# Side-chain chemistry of a minibinder against a Mut7-C RNase domain

A surface that interleaves hydrophobic and charged side chains poses a chemical problem: a binder must cover the nonpolar groups without stripping water from polar neighbours it cannot pair. This site on the Mut7-C RNase domain-containing protein is such a surface, approached here by a helical minibinder of 68 residues. All structures and binding outcomes are computed predictions, and none has been measured.

Target sequence: MRERFVADSMLGTLAKWLRILGYDVLYFRQIRDEDLILTARKEGRILLTRDKELARKFENSLYIPYLSTKDQLRFVVKRFGLNADGFLSRCAIDNSPLERVPKEEVVGKVPEGVLERVDEFWRCPVCGRIYWRGTHVREMENWLRELGLI

Starting binder: GESLRERYQRLIERLEARTPENPLLGIAIYRLEEVVDDAAAFEATLEEMRRLFRANGYSEERFREYFD

Predicted structure:
Amino acid sequence: MRERFVADSMLGTLAKWLRILGYDVLYFRQIRDEDLILTARKEGRILLTRDKELARKFENSLYIPYLSTKDQLRFVVKRFGLNADGFLSRCAIDNSPLERVPKEEVVGKVPEGVLERVDEFWRCPVCGRIYWRGTHVREMENWLRELGLI
Amino acid sequence: GESLRERYQRLIERLEARTPENPLLGIAIYRLEEVVDDAAAFEATLEEMRRLFRANGYSEERFREYFD
């Protein structure tokens, strides 16, 4: 079973990248420390935080000492032995599992040039966002390659 | 009348069905459970959740859809 996380408010970009790797990560724009711990405890989630005092209050947590997302991701990936097996399986925005969709269903919803080059599409069932391997995903793939995950 | 426990059960059913859309609903479930026997605490908790919703960008209309 894959690890599940909850990230404090300072780690929104990290949460998005972990979701791109396919991990279930809760993130709240604003939340009290007590509610963050409550969520982590009740749902069996690892709490990711930049706050040393918060990390001390809850044993199933990881203090993240890095400011850059790249270093944060490398640290978390190494600490928990994470992998990219779930790449493009989860919406970076909604944390919802993505569903594979036939090319026919995205006609008129993606640029025509994309339809000429790309055969695989995914969709978030909550927000309807369509994902495919393209230019914006290339940066994500470069990051994953630098981390040795692909 | 609907008792607090009945109201809580109704809210759980609605909230669990919508949790993927708004993870704050999980927090609401956990906190309201602790106060199902105390009407004043229950309403105070709902008001705190209203403020938490607003702080996270959810409209008053969205809040009422879940909790009315």
């Amino acid at each position: 079973m894959r690890e599940r996380f909850v990230a404090d408010s300072m780690l929104g970009t990290l949460a998005k990248w972990l979701r791109i790797l396919g991990y279930d990560v809760l993130y709240f724009r604003q939340i009290r420390d007590e509610d963050l711990i409550l969520t982590a405890r009740k749902e069996g989630r690892i709490l990711l935080t930049r706050d040393k005092e918060l990390a001390r209050k809850f044993e199933n947590s990881l203090y993240i000492p890095y400011l850059s997302t790249k270093d944060q991701l490398r640290f978390v990936v190494k600490r928990f032995g994470l992998n990219a097996d779930g790449f493009l399986s989860r919406c970076a925005i909604d944390n919802s599992p993505l569903e594979r969709v036939p090319k026919e269903e995205v006609v008129g919803k993606v640029p025509e040039g994309v339809l000429e080059r790309v055969d695989e599409f995914w969709r978030c069932p909550v927000c309807g966002r369509i994902y495919w391997r393209g230019t914006h995903v290339r940066e994500m793939e470069n990051w994953l390659r630098e981390l040795g995950l692909i | 009348g609907e008792s607090l426990r009945e109201r809580y059960q109704r809210l759980i059913e609605r909230l669990e069905a919508r949790t993927p859309e708004n993870p704050l609903l999980g927090i609401a479930i956990y906190r309201l459970e602790e106060v199902v026997d105390d009407a004043a605490a229950f309403e105070a908790t709902l008001e705190e959740m209203r403020r938490l919703f607003r702080a996270n960008g959810y409209s008053e209309e969205r809040f009422r859809e879940y909790f009315d």

The site consists mainly of a target loop, spanning Leu26 to Arg32, and a helix bearing Asp35, Leu38, Thr39, Lys42 and Glu43. Binder helix 2 meets both, while helix 3 meets the loop. Each variant derives from the best design so far.

## Helix 2, helix 3 and the adjoining loop

Mutating binder Tyr30 to His probably impairs binding. The tyrosine lies against target Leu38, Lys42 and Glu43 and hydrogen-bonds to Glu43. The variant cannot be placed reliably, so it is only an inference that the smaller ring fails to reproduce these interactions.

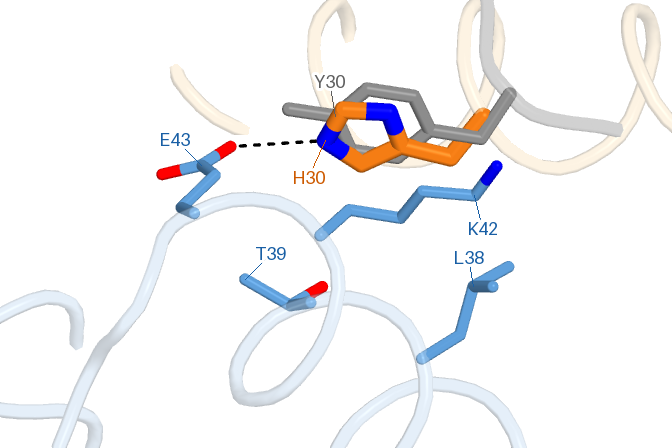
Binder Tyr30 to His beside target Leu38, Thr39, Lys42 and Glu43, with the old side chain gray, the new one orange and target residues blue. Here and below, any dashes link polar atoms that lie close in one sampled model; the text counts only contacts that most of the models share.

Against the best design so far, the binder Gly57 to Pro variant ranks lower for predicted binding. This loop glycine only grazes target Arg29, and the variant's placement is uncertain. Contacts explain little, though proline may restrict the backbone next to binder Asn56.

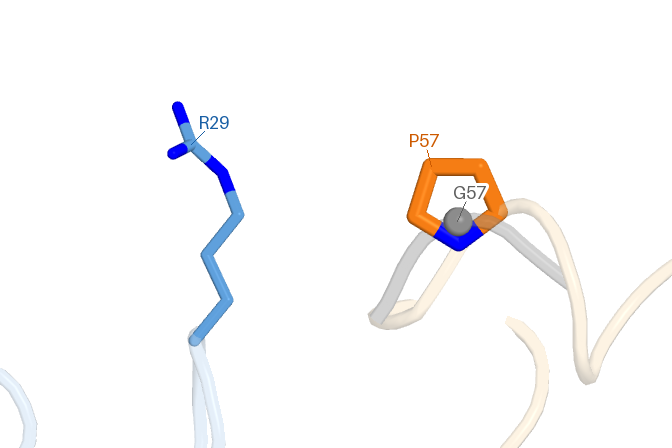
Binder Gly57 to Pro near target Arg29.

With binder Pro23 to Ser, Ile27 to Trp and Ala55 to Asn combined, predicted affinity falls sharply. Originally, the proline contacts target Leu26 and Phe28, the isoleucine target Phe28, Ile31 and Asp35, and the alanine target Gln30. No dependable complex emerges. Crowding by tryptophan is plausible, but the mutations cannot be judged separately.

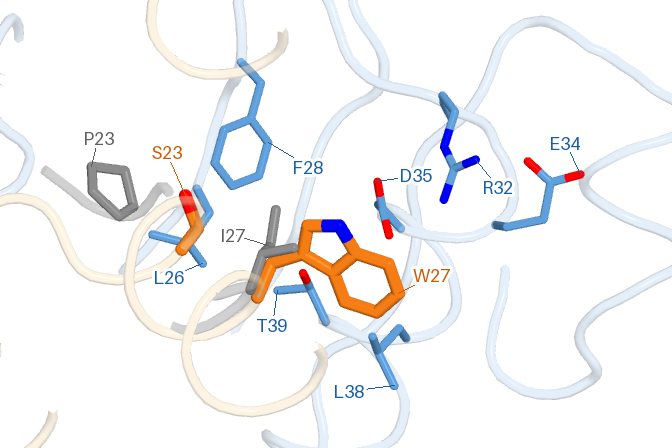
Binder Ile27 to Trp and Pro23 to Ser, overlaid on the earlier pose near target Leu26, Phe28, Asp35 and Leu38.

If binder Asn56 is mutated to Val, affinity is expected to drop steeply. The asparagine hydrogen-bonds to the backbone of target Arg29 and Gln30 and rests against Gln30. The new geometry is unresolved, but valine's hydrocarbon side chain cannot make such bonds.

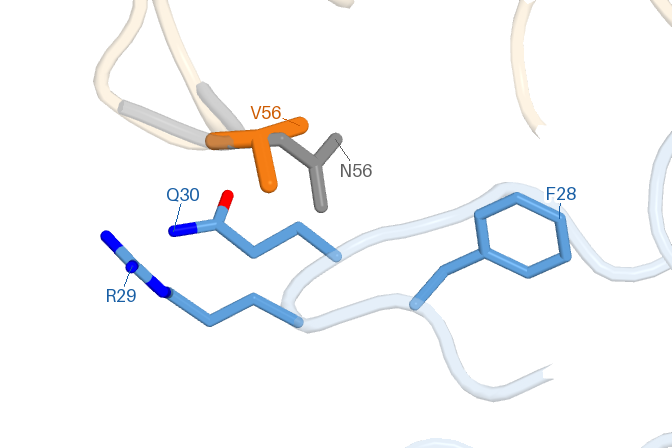
Binder Asn56 to Val, overlaid on the earlier pose beside target Phe28, Arg29 and Gln30.

Modelled binding for the binder Asn56 to Glu variant seems far weaker than for the best design so far. Again, no reliable arrangement is found. Polarity alone appears insufficient: glutamate is longer than asparagine and lacks its amide donor for pairing with the target backbone.

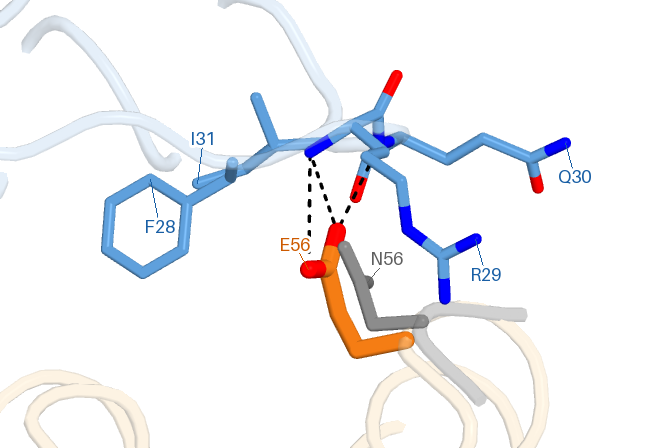
Binder Asn56 to Glu beside target Phe28, Arg29, Gln30 and Ile31.

Mutating binder Ile27 to Tyr brings a large predicted impairment. Isoleucine fits against target Phe28, Ile31 and Asp35, whereas the variant has no well-defined placement. This space between the target's loop and helix may be too tight for an aromatic ring.

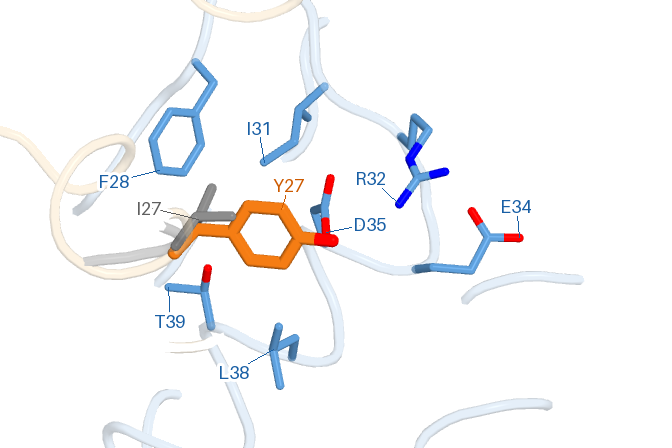
Binder Ile27 to Tyr, overlaid on the earlier pose among target Phe28, Ile31, Asp35 and Leu38.

## Helix 1 and the polar contacts of helix 2

Compared with the best design so far, the binder Thr19 to Arg variant ranks far higher for predicted binding. Threonine makes no persistent target contact, but arginine forms a salt bridge with target Glu43. Its length and positive charge apparently bring helix 1 into the interface, and the mutation is carried forward.

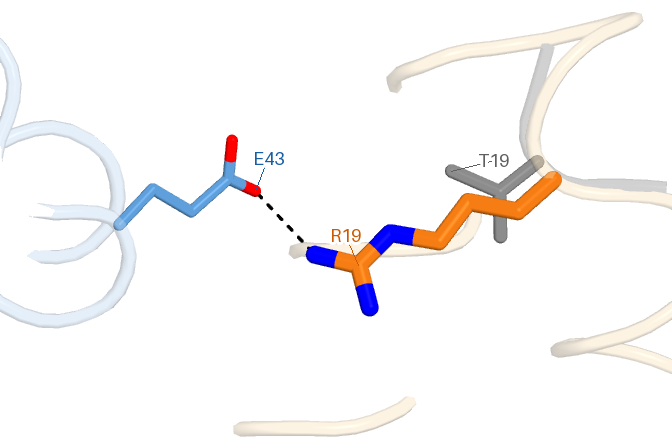
Binder Thr19 to Arg with target Glu43.

The computed affinity of the binder Pro20 to Tyr variant is roughly maintained. Proline only brushes target Val126, and tyrosine finds no lasting partner, so little seems to be lost or gained. Proline stays.

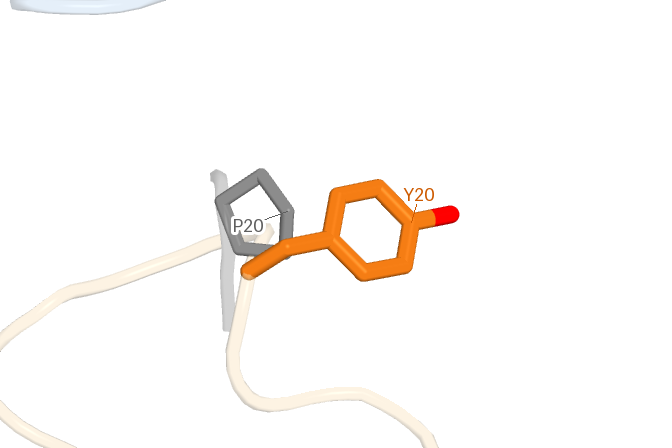
Binder Pro20 to Tyr, with no target residue close enough to be drawn.

When binder Tyr30 is mutated to Ala, affinity is expected to decrease greatly. The bound arrangement becomes uncertain. A methyl group presumably replaces neither the ring's packing along target Leu38 and Lys42 nor its hydrogen bond to target Glu43, even with binder Arg19 present.

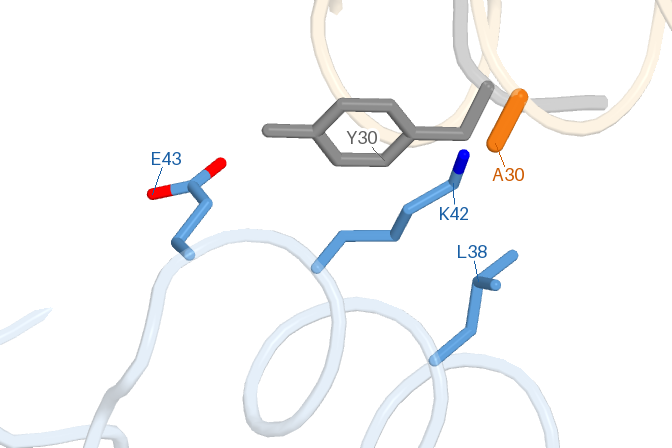
Binder Tyr30 to Ala facing target Leu38, Lys42 and Glu43.

Predicted binding for the binder Arg31 to Glu variant is far below that of the best design so far. Arginine forms a salt bridge with target Asp35 despite the nearby positive charge of target Arg32. The variant cannot be positioned with confidence, but exchanging attraction to Asp35 for repulsion probably outweighs any benefit near Arg32.

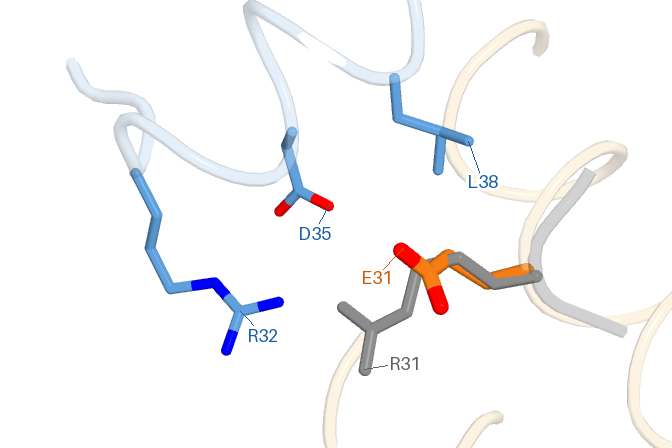
Binder Arg31 to Glu, overlaid on the earlier pose near target Arg32, Asp35 and Leu38.

Mutating binder Arg19 to Gly is predicted to impair binding severely. The salt bridge to target Glu43 disappears with nothing in its place, supporting the inference that this pairing drives the earlier gain. Glycine may also loosen helix 1.

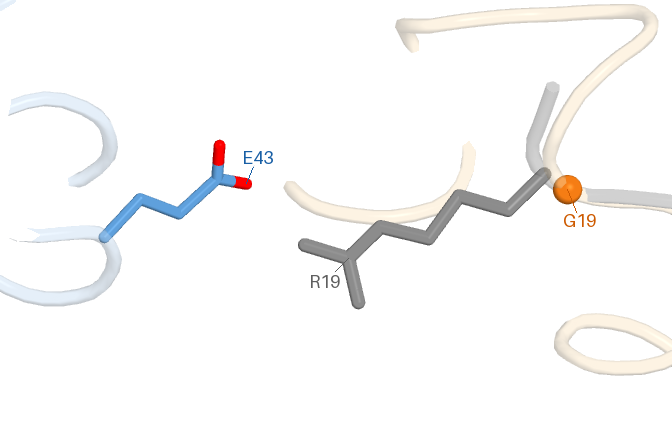
Binder Arg19 to Gly with target Glu43.

## The middle of helix 2 and the helix 3 contact

Against the best design so far, a variant combining binder Ile27 to Val, Glu34 to Ala and Glu65 to Ser ranks higher for predicted binding. Valine keeps contact with target Phe28 and Asp35 but gives up Ile31. Alanine loses the glutamate's marginal contact with target Lys42, and binder position 65 has no steady partner before or after. Elsewhere, binder Tyr30 gains packing against target Thr39, and binder Asn56 against target Gln30. The smaller valine may let the helices settle differently, but its contribution is not isolated. All three mutations are carried forward.

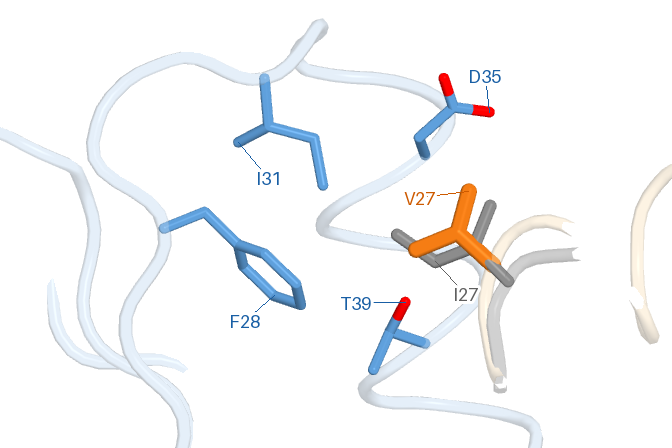
Binder Ile27 to Val among target Phe28, Ile31, Asp35 and Thr39.

The predicted affinity of the binder Asn56 to Leu variant decreases sharply. Leucine lies against target Arg29 and hydrogen-bonds to it through its own backbone, but the asparagine side chain's bonds to the target backbone are gone. Binder Ala55 also loses target Gln30. Nonpolar contact appears a poor substitute for the amide.

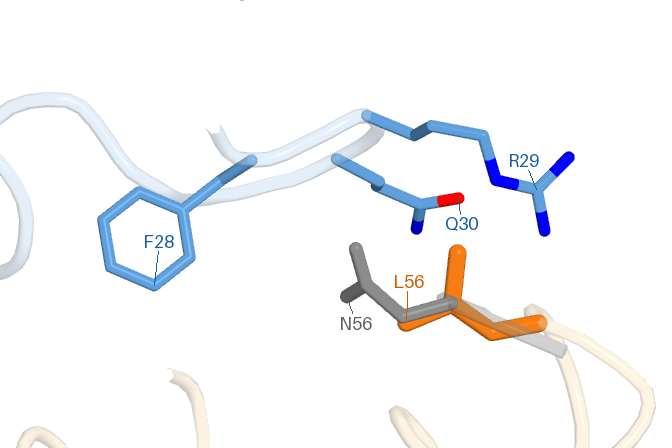
Binder Asn56 to Leu beside target Phe28, Arg29 and Gln30.

If binder Tyr30 is mutated to Arg, affinity is expected to fall substantially. Arginine touches target Leu38 and hydrogen-bonds to Thr39 and the Asp35 backbone, but abandons Lys42 and Glu43. Packing is also lost between binder Val27 and target Phe28, and between binder Asn56 and target Gln30. The new bonds seem to come at the expense of the wider fit.

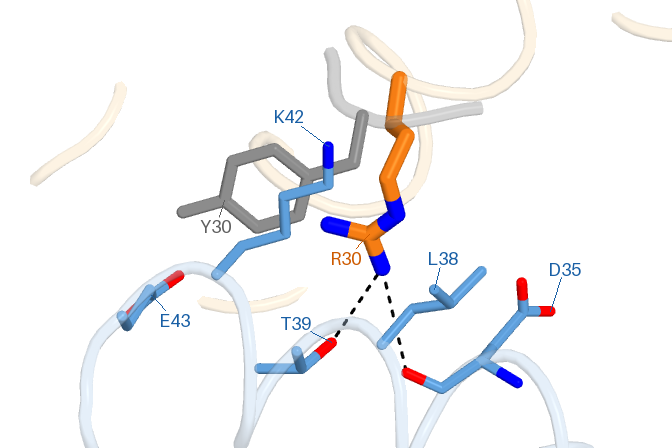
Binder Tyr30 to Arg beside target Asp35, Leu38, Thr39, Lys42 and Glu43.

Computed binding for the binder Tyr30 to Lys variant seems much weaker than for the best design so far. No trustworthy placement is obtained. Although lysine could in principle pair with target Glu43, it lacks the broad ring that covers target Leu38, Thr39 and Lys42, which may explain the loss.

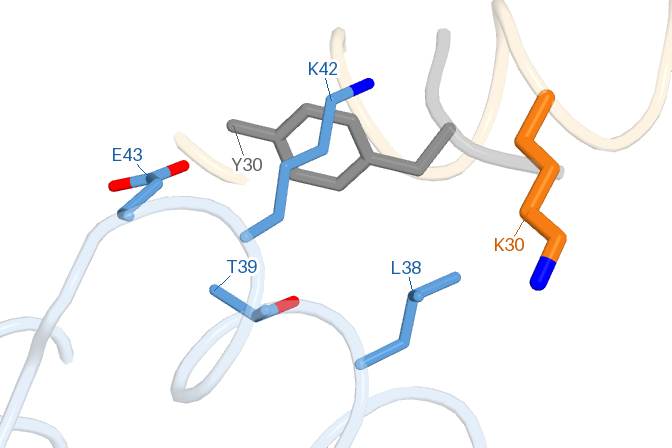
Binder Tyr30 to Lys facing target Leu38, Thr39, Lys42 and Glu43.

Mutating binder Asn56 to Ile gives a predicted impairment. Isoleucine merely skims target Gln30, without the asparagine's hydrogen bonds, while binder Tyr30 loses target Thr39 and binder Ala55 loses target Gln30. The missing amide again seems responsible, though the contacts do not explain why the penalty is milder than with leucine.

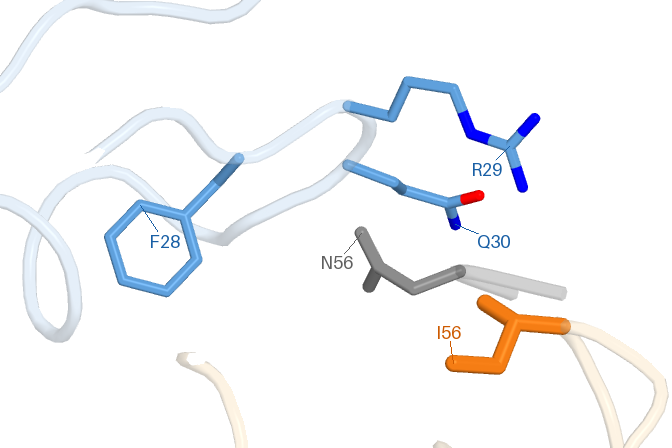
Binder Asn56 to Ile beside target Phe28, Arg29 and Gln30.

## Positions around the target loop

Relative to the best design so far, the binder Pro23 to Ala variant ranks higher for predicted binding. Both residues rest against target Phe28, and binder Arg31 now also contacts target Leu38. Removing proline's backbone constraint may let helix 2 sit more favorably. Alanine is carried forward.

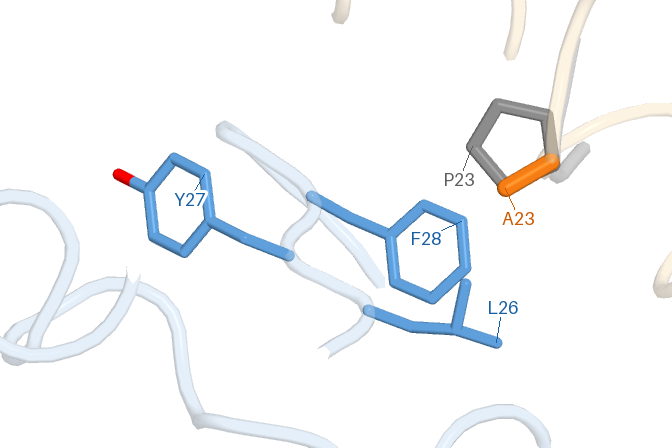
Binder Pro23 to Ala near target Leu26, Tyr27 and Phe28.

With binder Ala23 to Ser, Leu52 to Tyr and Ala55 to Thr together, predicted affinity is about unchanged. Serine retains target Phe28, and threonine target Gln30. Where leucine only grazes target Gln30 and Ile31, tyrosine lies against Ile31 and Asp35 and hydrogen-bonds to Asp35 and the Arg32 backbone. Binder Arg31 gains packing against target Asp35, and binder Glu48 forms a salt bridge with target Arg32 while approaching the like-charged Asp35. Repulsion and the cost of burying polar groups may offset these additions. The mutations are not retained.

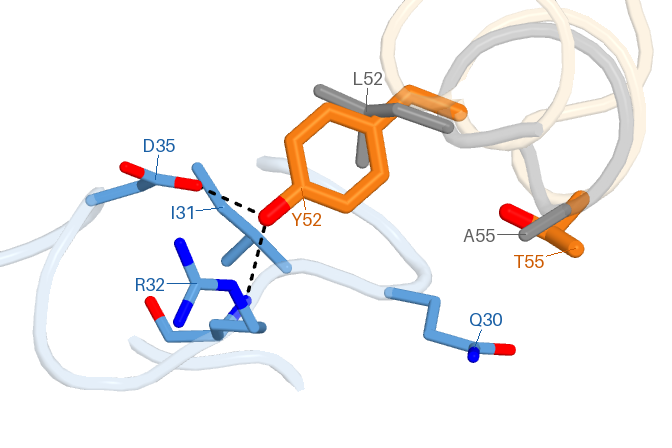
Binder Leu52 to Tyr and Ala55 to Thr near target Gln30, Ile31, Arg32 and Asp35.

When binder Arg19 to Asn, Ala23 to Gln and Val27 to Ile are combined, affinity is expected to drop steeply. The variant cannot be placed reliably. It removes the charge that pairs with target Glu43 and enlarges both of the other side chains, which face target Phe28. Losing the salt bridge is a plausible contributor, given the glycine result, but the individual effects remain unknown.

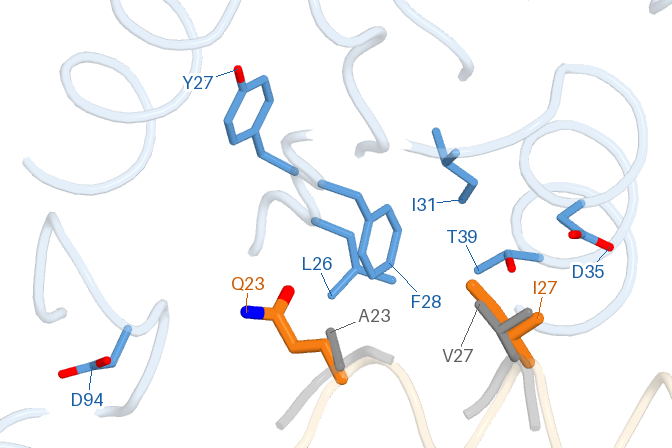
Binder Ala23 to Gln and Val27 to Ile, overlaid on the earlier pose near target Leu26, Phe28, Ile31 and Asp35.

## The interface as a whole

The best design overall carries binder Thr19 to Arg, Pro23 to Ala, Ile27 to Val, Glu34 to Ala and Glu65 to Ser. Its predicted binding is far better than that of the starting design, and its interface is modelled with confidence.

Final binder: GESLRERYQRLIERLEARRPENALLGVAIYRLEAVVDDAAAFEATLEEMRRLFRANGYSEERFRSYFD

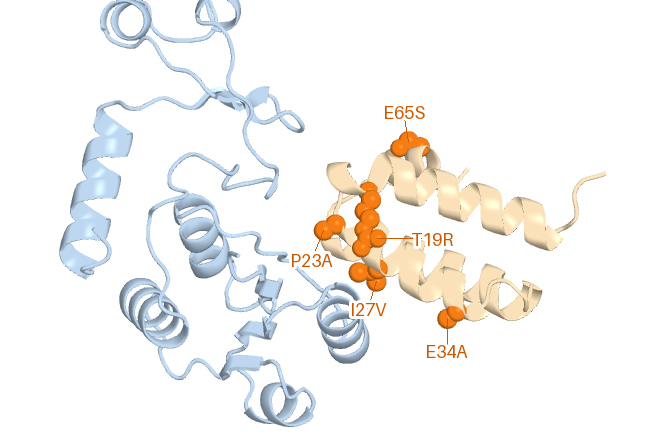
The final complex, with the target pale blue, the binder pale orange and side chains that differ from the start as orange spheres.

Along the target helix, the predictions favor a long, positive side chain at binder position 19, where arginine pairs with target Glu43, and another at position 31, where arginine pairs with target Asp35. At binder position 30 they favor tyrosine, whose ring covers target Leu38, Thr39 and Lys42 while its hydroxyl can bond to Glu43. Around target Phe28, they favor an aliphatic patch of binder Ala23, Leu24 and Val27, although Leu24 is untested and Val27 improves the design only in company with other mutations. On helix 3, binder Ala55 rests against target Gln30, and the short amide of binder Asn56, bonded to the backbone of target Arg29 and Gln30, is preferred to every replacement tried.

The predictions disfavor aromatic bulk at binder position 27, negative charge at 31, proline at 57, and the loss of Arg19, Tyr30 or Asn56. They also caution against assuming that extra contacts, such as those of a tyrosine at binder position 52, must bring a gain.